User: How does a small protein grip a sheet whose exposed aromatic and aliphatic side chains are bordered by polar, positively charged loops? My target is an Asgard group single-stranded DNA binding protein with an Ssb-like OB fold.

Target: MPTNICDIQPNTNVDIKARVLMMQPPRTVRSKQGSPLQVAEAILGDSTGRIPLTLWQKQIYLVKVGNVVEITSAYASSFQGITRITLGRTGRLKVIEDPEFPTLHDLLQEIREEDDD

Starting 73-residue minibinder: DEYFDEFMDLLEEYMERYPKDGSAAYGLVLSLMMNPDIVVDFRAMAEIFREALEENMSGAEVKRKILEVAAQQ

This is the structural model for those sequences.
Amino acid sequence: MPTNICDIQPNTNVDIKARVLMMQPPRTVRSKQGSPLQVAEAILGDSTGRIPLTLWQKQIYLVKVGNVVEITSAYASSFQGITRITLGRTGRLKVIEDPEFPTLHDLLQEIREEDDD
Amino acid sequence: DEYFDEFMDLLEEYMERYPKDGSAAYGLVLSLMMNPDIVVDFRAMAEIFREALEENMSGAEVKRKILEVAAQQ
């Protein structure tokens, strides 16, 4: 059973179903080994909340804004009061079709209503 | 990059064994990686977590070593 985003606890592995609401452009992390390391942050949403997902390297290209994803065994962590998830070794992400899942526009409207104030 | 992959594998094993300390260590490393002024030595980071998995190393000691590696430019 997927966990509602509002109920995600740090220091746990979680299963979620969410829509990709936003995606930041990939950034290059500087490394002594010289190889390009790409990282990007996606914002996932369901009817209960929003959570950042950190994507590394090839993971960045698994999703696009608007996709509905099923994620299993993602790791939730907290740093400086912000909870984030990552796939890690155990996490799996699958883009699915779910016509009954809240639409991108519906979920973005919830964000705007919260931010108007 | 095989050093980044090794680092992530070791960090994930550390987080499995010590979830609270691992979450804190992961958050610290992520914050350093996002700092444009820092060049991350993933080989040295991997060694930290390899040692932590093999020894009685406190979470505070792990953080201190992470910061020491980040300061070595």
């Amino acid at each position: 059973m997927p966990t509602n985003i509002c109920d995600i606890q740090p220091n746990t592995n979680v299963d979620i179903k969410a829509r990709v609401l936003m995606m930041q452009p990939p950034r290059t992390v500087r490394s002594k080994q010289g190889s390009p390391l790409q990282v990007a942050e996606a914002i996932l949403g369901d009817s209960t909340g929003r959570i950042p997902l950190t994507l590394w390297q090839k993971q960045i290209y698994l999703v696009k804004v608007g996709n509905v994803v099923e994620i299993t065994s993602a790791y939730a962590s907290s740093f400086q009061g912000i909870t984030r998830i990552t796939l890690g070794r155990t996490g799996r992400l699958k883009v699915i079709e779910d016509p009954e899942f809240p639409t991108l526009h519906d979920l973005l409207q919830e964000i705007r209503e919260e931010d108007d104030d | 990059d095989e050093y980044f992959d090794e680092f992530m594998d070791l960090l994930e094993e550390y987080m499995e064994r010590y979830p609270k300390d691992g979450s804190a260590a992961y958050g610290l490393v992520l914050s350093l990686m996002m700092n444009p002024d820092i060049v991350v030595d993933f080989r040295a980071m991997a060694e930290i977590f390899r040692e932590a998995l093999e020894e009685n190393m406190s979470g505070a000691e792990v953080k201190r070593k992470i910061l020491e590696v980040a300061a070595q430019q």

Expert: It must cover the greasy surface while giving the polar groups partners or access to water. Here the binder's first two helices lie on the sheet, and the following loop pairs its backbone with target Arg30 and Lys32. Every structure and binding outcome here is computed, not measured.

User: What does the first step, F4Y, K20E and R43Y, do?

Expert: It is predicted to diminish binding. Binder Phe4 rests against target Leu37 and Trp56, while binder Lys20 and Arg43 are peripheral. An added hydroxyl may suit that greasy patch poorly, but the variant has no reliable pose, and no edit can be singled out. The start remains the working design.

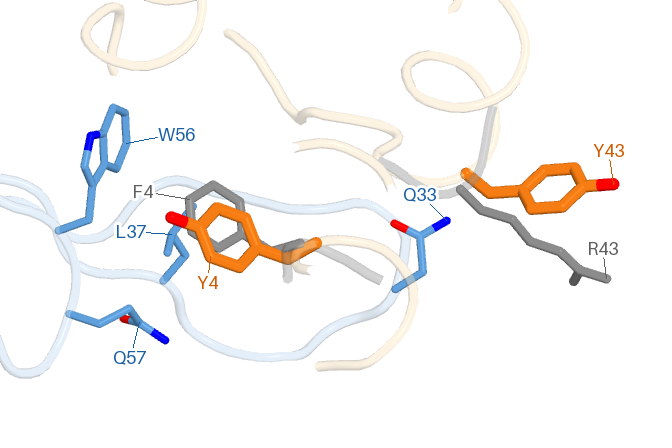
F4Y and R43Y near target Gln33, Leu37 and Trp56, with old side chains gray, new ones orange and target residues blue. In every panel, a dashed line is a polar contact in that particular model; some don't hold up in repeat predictions, and the text doesn't count them.

User: And S23L, V39F and F42L?

Expert: The predicted effect is strongly negative, leaving the binder's placement uncertain. Binder Ser23 hydrogen-bonds to target Asn11 and the Ser78 backbone, which a leucine side chain cannot do. That is one possible cause, as is the added bulk at binder position 39.

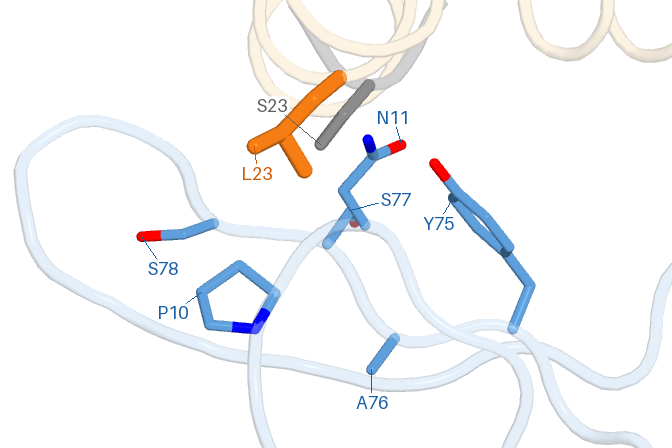
S23L beside target Asn11, Ser77 and Ser78.

User: What about L30E with F42L?

Expert: This pair is predicted to boost binding. Binder Glu30 trades leucine's contacts with target Trp56 and Arg84 for a hydrogen bond to Thr54. Binder Leu42, like phenylalanine, fits against target Ser31 and Leu37, and binder Tyr26 gains a hydrogen bond to target Trp56. Either edit could be responsible, and both enter the working design.

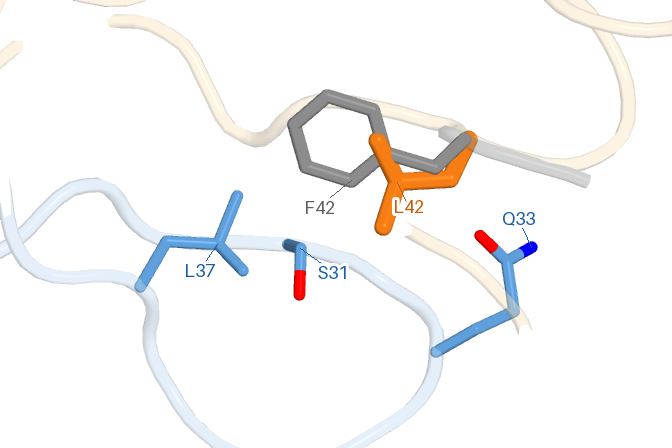
F42L beside target Ser31, Gln33 and Leu37.

User: V39I and A70I?

Expert: They are predicted to be neutral and are not kept. Binder Ile39 lies along target Arg30, Ser31 and Lys32 just as valine does, and binder position 70 makes no lasting contact either way.

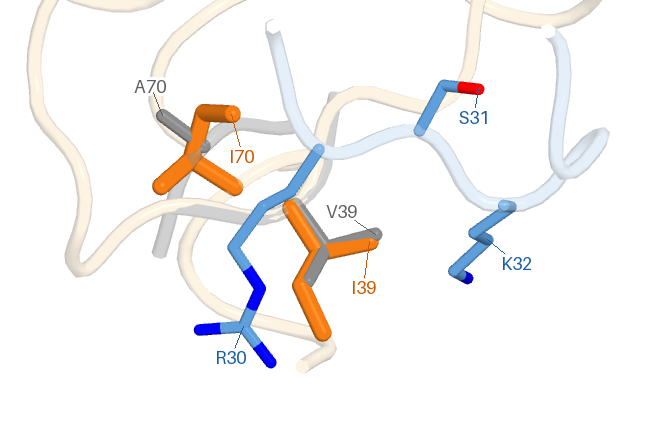
V39I and A70I, with target Arg30, Ser31 and Lys32.

User: How do E30M and D41E fare?

Expert: They are predicted to be highly deleterious. Methionine cannot replace binder Glu30's hydrogen bond to target Thr54 well. Lengthening binder Asp41 may also disturb its salt bridge to target Lys32 and hydrogen bond to Gln33. Without a dependable pose, both explanations are tentative.

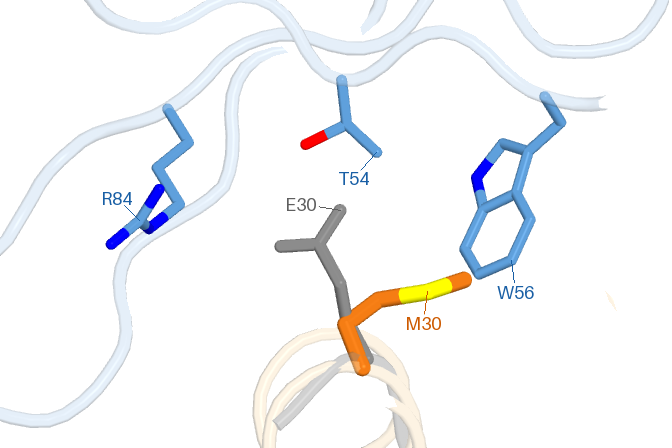
E30M overlaid on the earlier pose, near target Thr54, Trp56 and Arg84.

User: And D41L alone?

Expert: It is predicted to diminish binding sharply, and no convincing complex forms in the model. Leucine is close to aspartate in size but lacks its carboxylate, so the polar links to target Lys32 and Gln33 probably matter greatly.

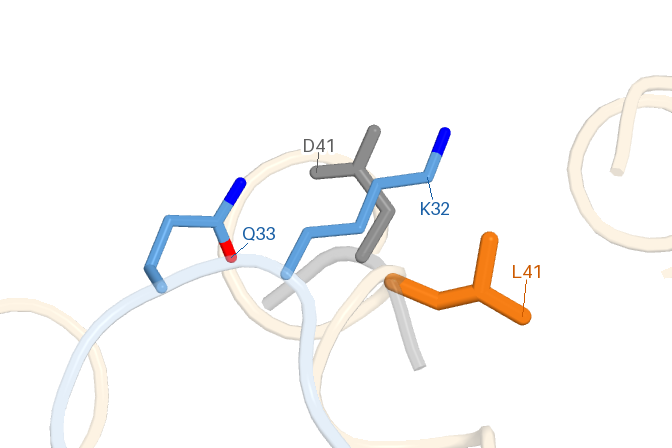
D41L overlaid on the earlier pose, beside target Lys32 and Gln33.

User: V39I by itself?

Expert: The predicted effect is neutral, so valine stays. The extra carbon reaches nothing beyond the same target stretch, Arg30 to Lys32.

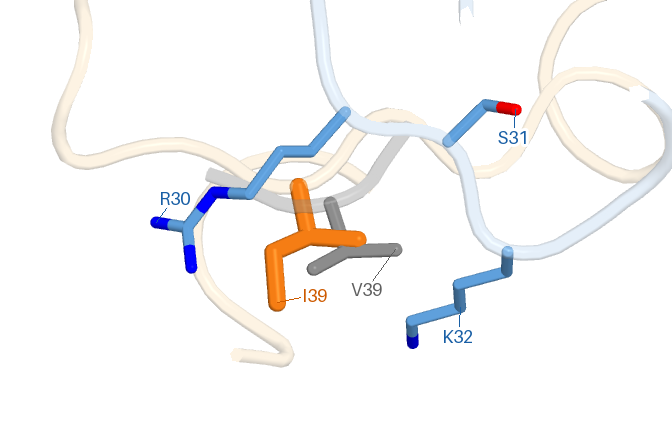
V39I beside target Arg30, Ser31 and Lys32.

User: What about I38Q?

Expert: It is predicted to leave binding unchanged and is set aside. Both side chains only graze target Arg30, which may be why polarity matters little here.

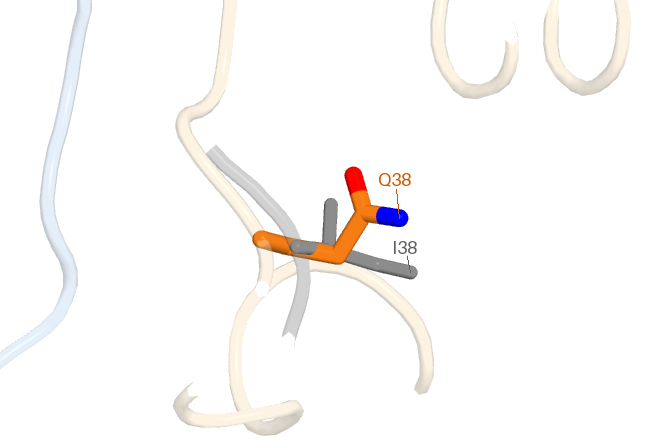
I38Q, with no target residue near enough to draw.

User: E12L with Y26F?

Expert: This step is predicted to be deleterious. Binder Leu12 still touches target Gly88 and Arg89 but loses glutamate's hydrogen bond to the Arg89 backbone. Binder Phe26 stays against target Thr86 but loses tyrosine's hydrogen bonds to Trp56 and Thr86. Packing alone seems insufficient at one or both positions.

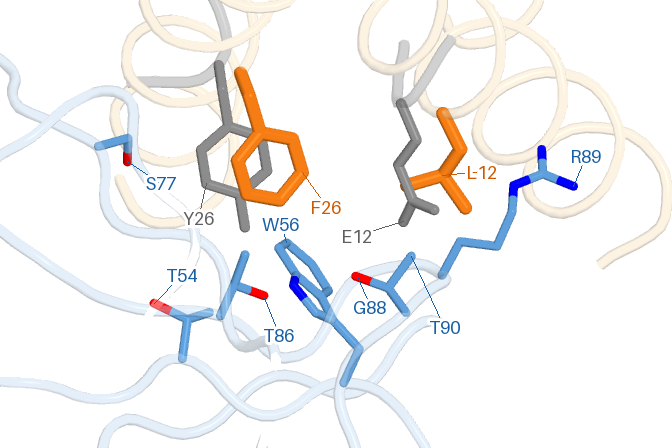
E12L and Y26F near target Trp56, Thr86, Gly88 and Arg89.

User: A24E with E30L?

Expert: The predicted effect is positive, and both join the working design. Binder Leu30 gives up the hydrogen bond to target Thr54 but covers both Thr54 and Trp56, a plausible match for a nonpolar side chain. Binder Glu24, like alanine, only brushes target Ser78 and Phe79, though its charge may suit this basic site. Since an earlier gain included the reverse edit at position 30, leucine cannot simply take the credit.

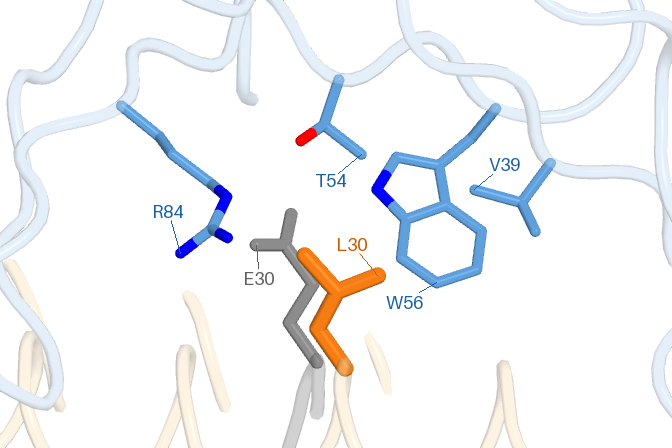
E30L among target Val39, Thr54, Trp56 and Arg84.

User: What do Y3R, E24Y and L42M do?

Expert: Together they are predicted to diminish binding greatly. Binder Tyr3 and Leu42 normally sit against the target segment from Ser31 to Leu37. Adding arginine near that basic loop while removing an acid could be unfavorable, but there is no trustworthy pose to confirm it.

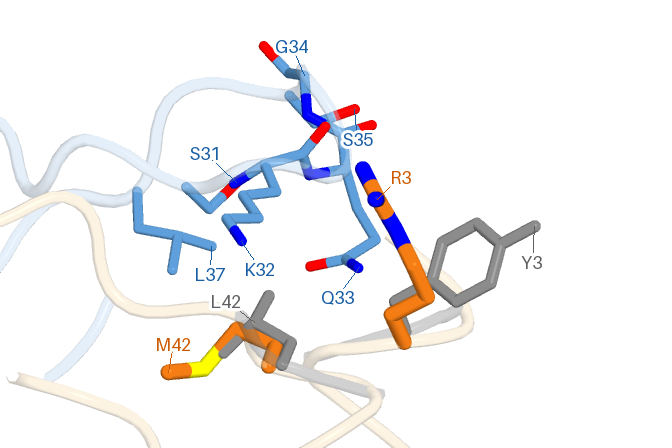
L42M and Y3R overlaid on the earlier pose, near target Ser31, Gln33 and Leu37.

User: Y26W and M34W?

Expert: The predicted effect is strongly negative. Binder Trp34 spreads beyond target Arg27 onto Gln24, Val39, Ala40 and Glu41. However, binder Trp26 lacks tyrosine's hydrogen bond to target Trp56, and binder Leu30 leaves target Thr54. The larger rings may add contact at the edge while spoiling the central fit.

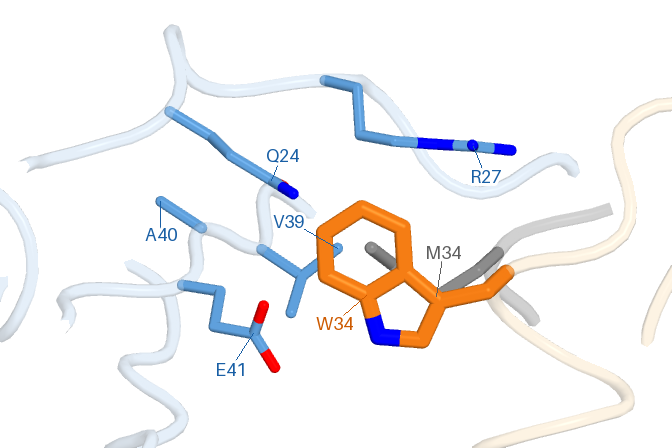
M34W beside target Gln24, Arg27, Val39, Ala40 and Glu41.

User: D9E with Y26F?

Expert: These are predicted to diminish binding. Binder position 9 loses its backbone hydrogen bond to target Arg89. Binder Phe26 keeps target Thr86 but neither bonds to nor touches Trp56, again raising suspicion about the missing hydroxyl.

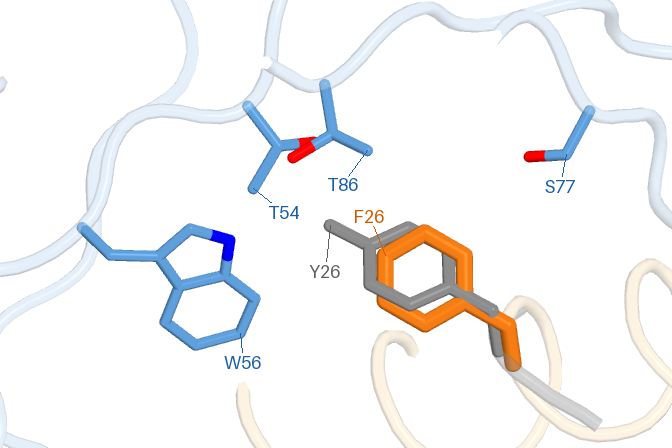
Y26F near target Thr54, Trp56, Ser77 and Thr86.

User: And Y26F with L42P?

Expert: That combination is predicted to be severely deleterious, with no settled pose. Besides the lost hydroxyl, proline removes a backbone NH and restricts the chain, which could break binder Leu42's backbone hydrogen bond to target Gln33.

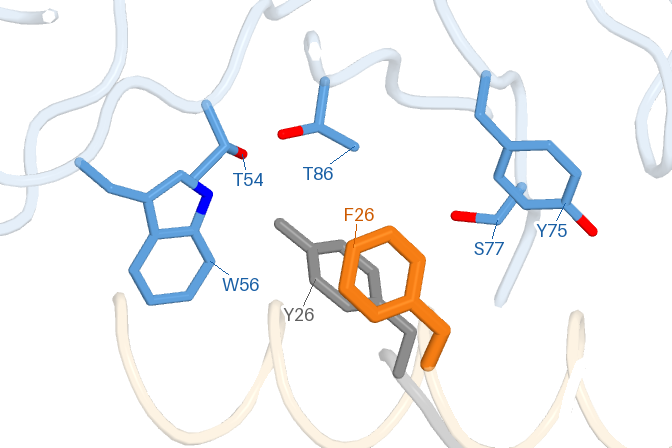
Y26F near target Trp56, Tyr75 and Thr86.

User: F7L and P19G?

Expert: They are predicted to be neutral, and neither is kept. Binder position 7 has no stable target contact before or after. Binder Gly19 loses proline's packing against target Asn11 and its backbone hydrogen bond to Tyr75, at no apparent net cost.

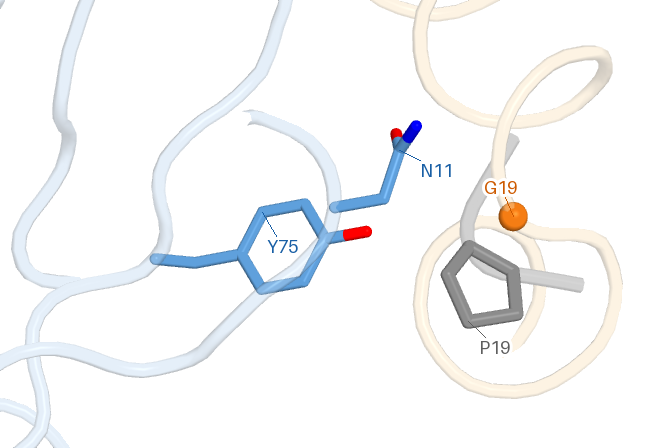
P19G beside target Asn11 and Tyr75.

User: What about D9E alone?

Expert: Its predicted effect is neutral, so the working design stands. The backbone hydrogen bond to target Arg89 disappears and seems dispensable. This points to Y26F as the harmful edit in their earlier pairing.

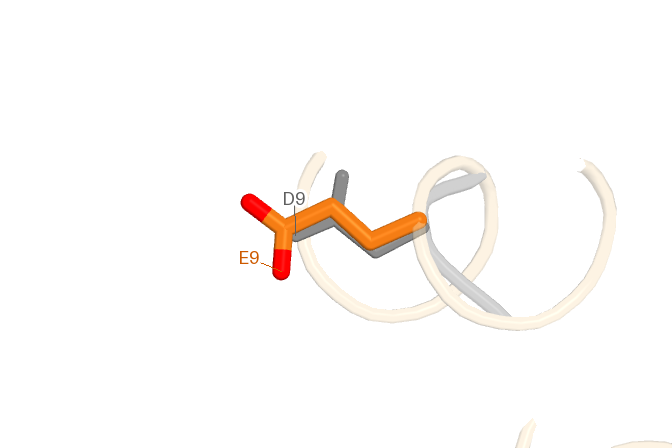
D9E, with no target residue near enough to draw.

User: M34Q?

Expert: This edit is predicted to be beneficial and is carried forward. Binder Gln34 keeps the backbone hydrogen bond to target Arg27 but loses methionine's packing there. The contacts do not explain the gain, though an amide may be more comfortable at this polar edge.

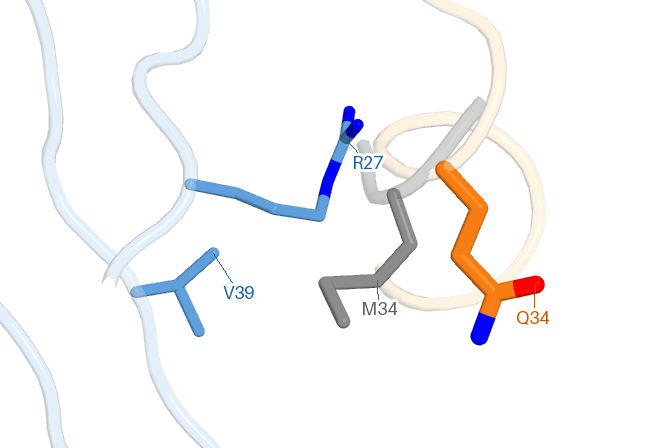
M34Q near target Arg27 and Val39.

User: How about Y3F, D9E and P19G?

Expert: The trio is predicted to boost binding and enters the working design. Binder Phe3 still meets target Gln33, and binder Glu9 remains marginal. Binder Gly19 replaces packing against target Asn11 with a backbone hydrogen bond, and binder Met15 gains one to target Tyr75. Meanwhile, binder Glu12 loses its bond to target Arg89, and binder Tyr26 packs less against target Trp56. Glycine may let the end of the first helix resettle, but it brought no gain alongside F7L, and no edit is isolated here.

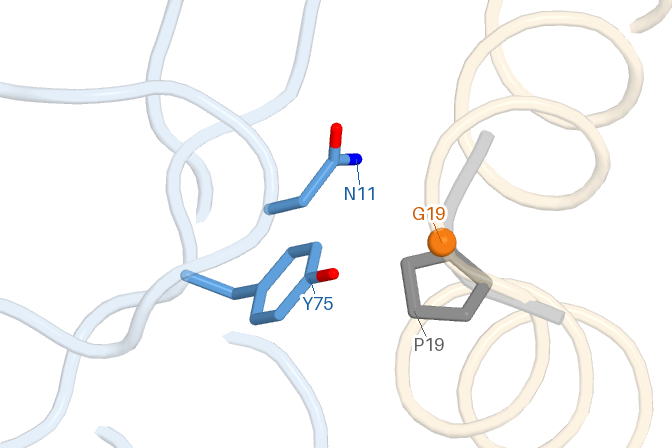
P19G beside target Asn11 and Tyr75.

User: Which design comes out best overall?

Expert: The current working design, which is predicted to bind far better than the start, with a confidently modelled interface. It carries Y3F, D9E, P19G, A24E, M34Q and F42L, with binder Leu30 restored.

Final sequence: DEFFDEFMELLEEYMERYGKDGSEAYGLVLSLMQNPDIVVDLRAMAEIFREALEENMSGAEVKRKILEVAAQQ

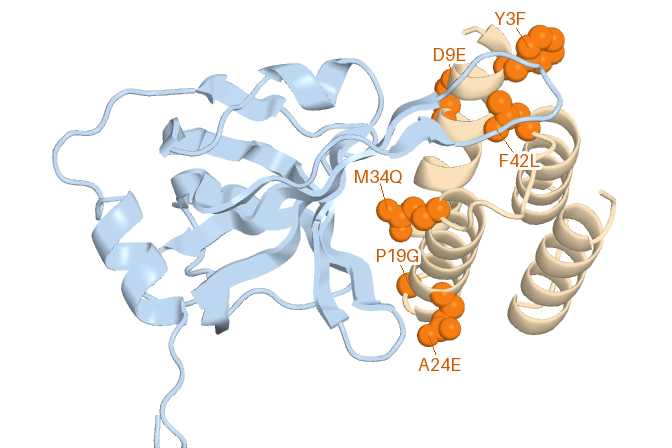
The final complex, with the target pale blue, the binder pale orange and side chains that differ from the start as orange spheres.

User: So what does this target want from a binder?

Expert: The predictions favor a nonpolar center with well-placed polar anchors. Binder Phe4, Met8, Leu30 and Met33 surround target Trp56, while binder Tyr26 offers it a hydroxyl. At the target loop from Arg30 to Gln33, they favor aspartate at binder position 41, backbone pairing through Val40, valine or isoleucine at 39, and leucine at 42. On the other side, small, polar binder Ser23 bonds to target Asn11 and Ser78. Glutamine is preferred to methionine at binder position 34.

The clearest things to avoid are a hydrophobic replacement for binder Asp41 and loss of the Tyr26 hydroxyl. Combined edits also argue, less directly, against proline at binder position 42, arginine at 3, and bulkier side chains at 23, 26 and 34.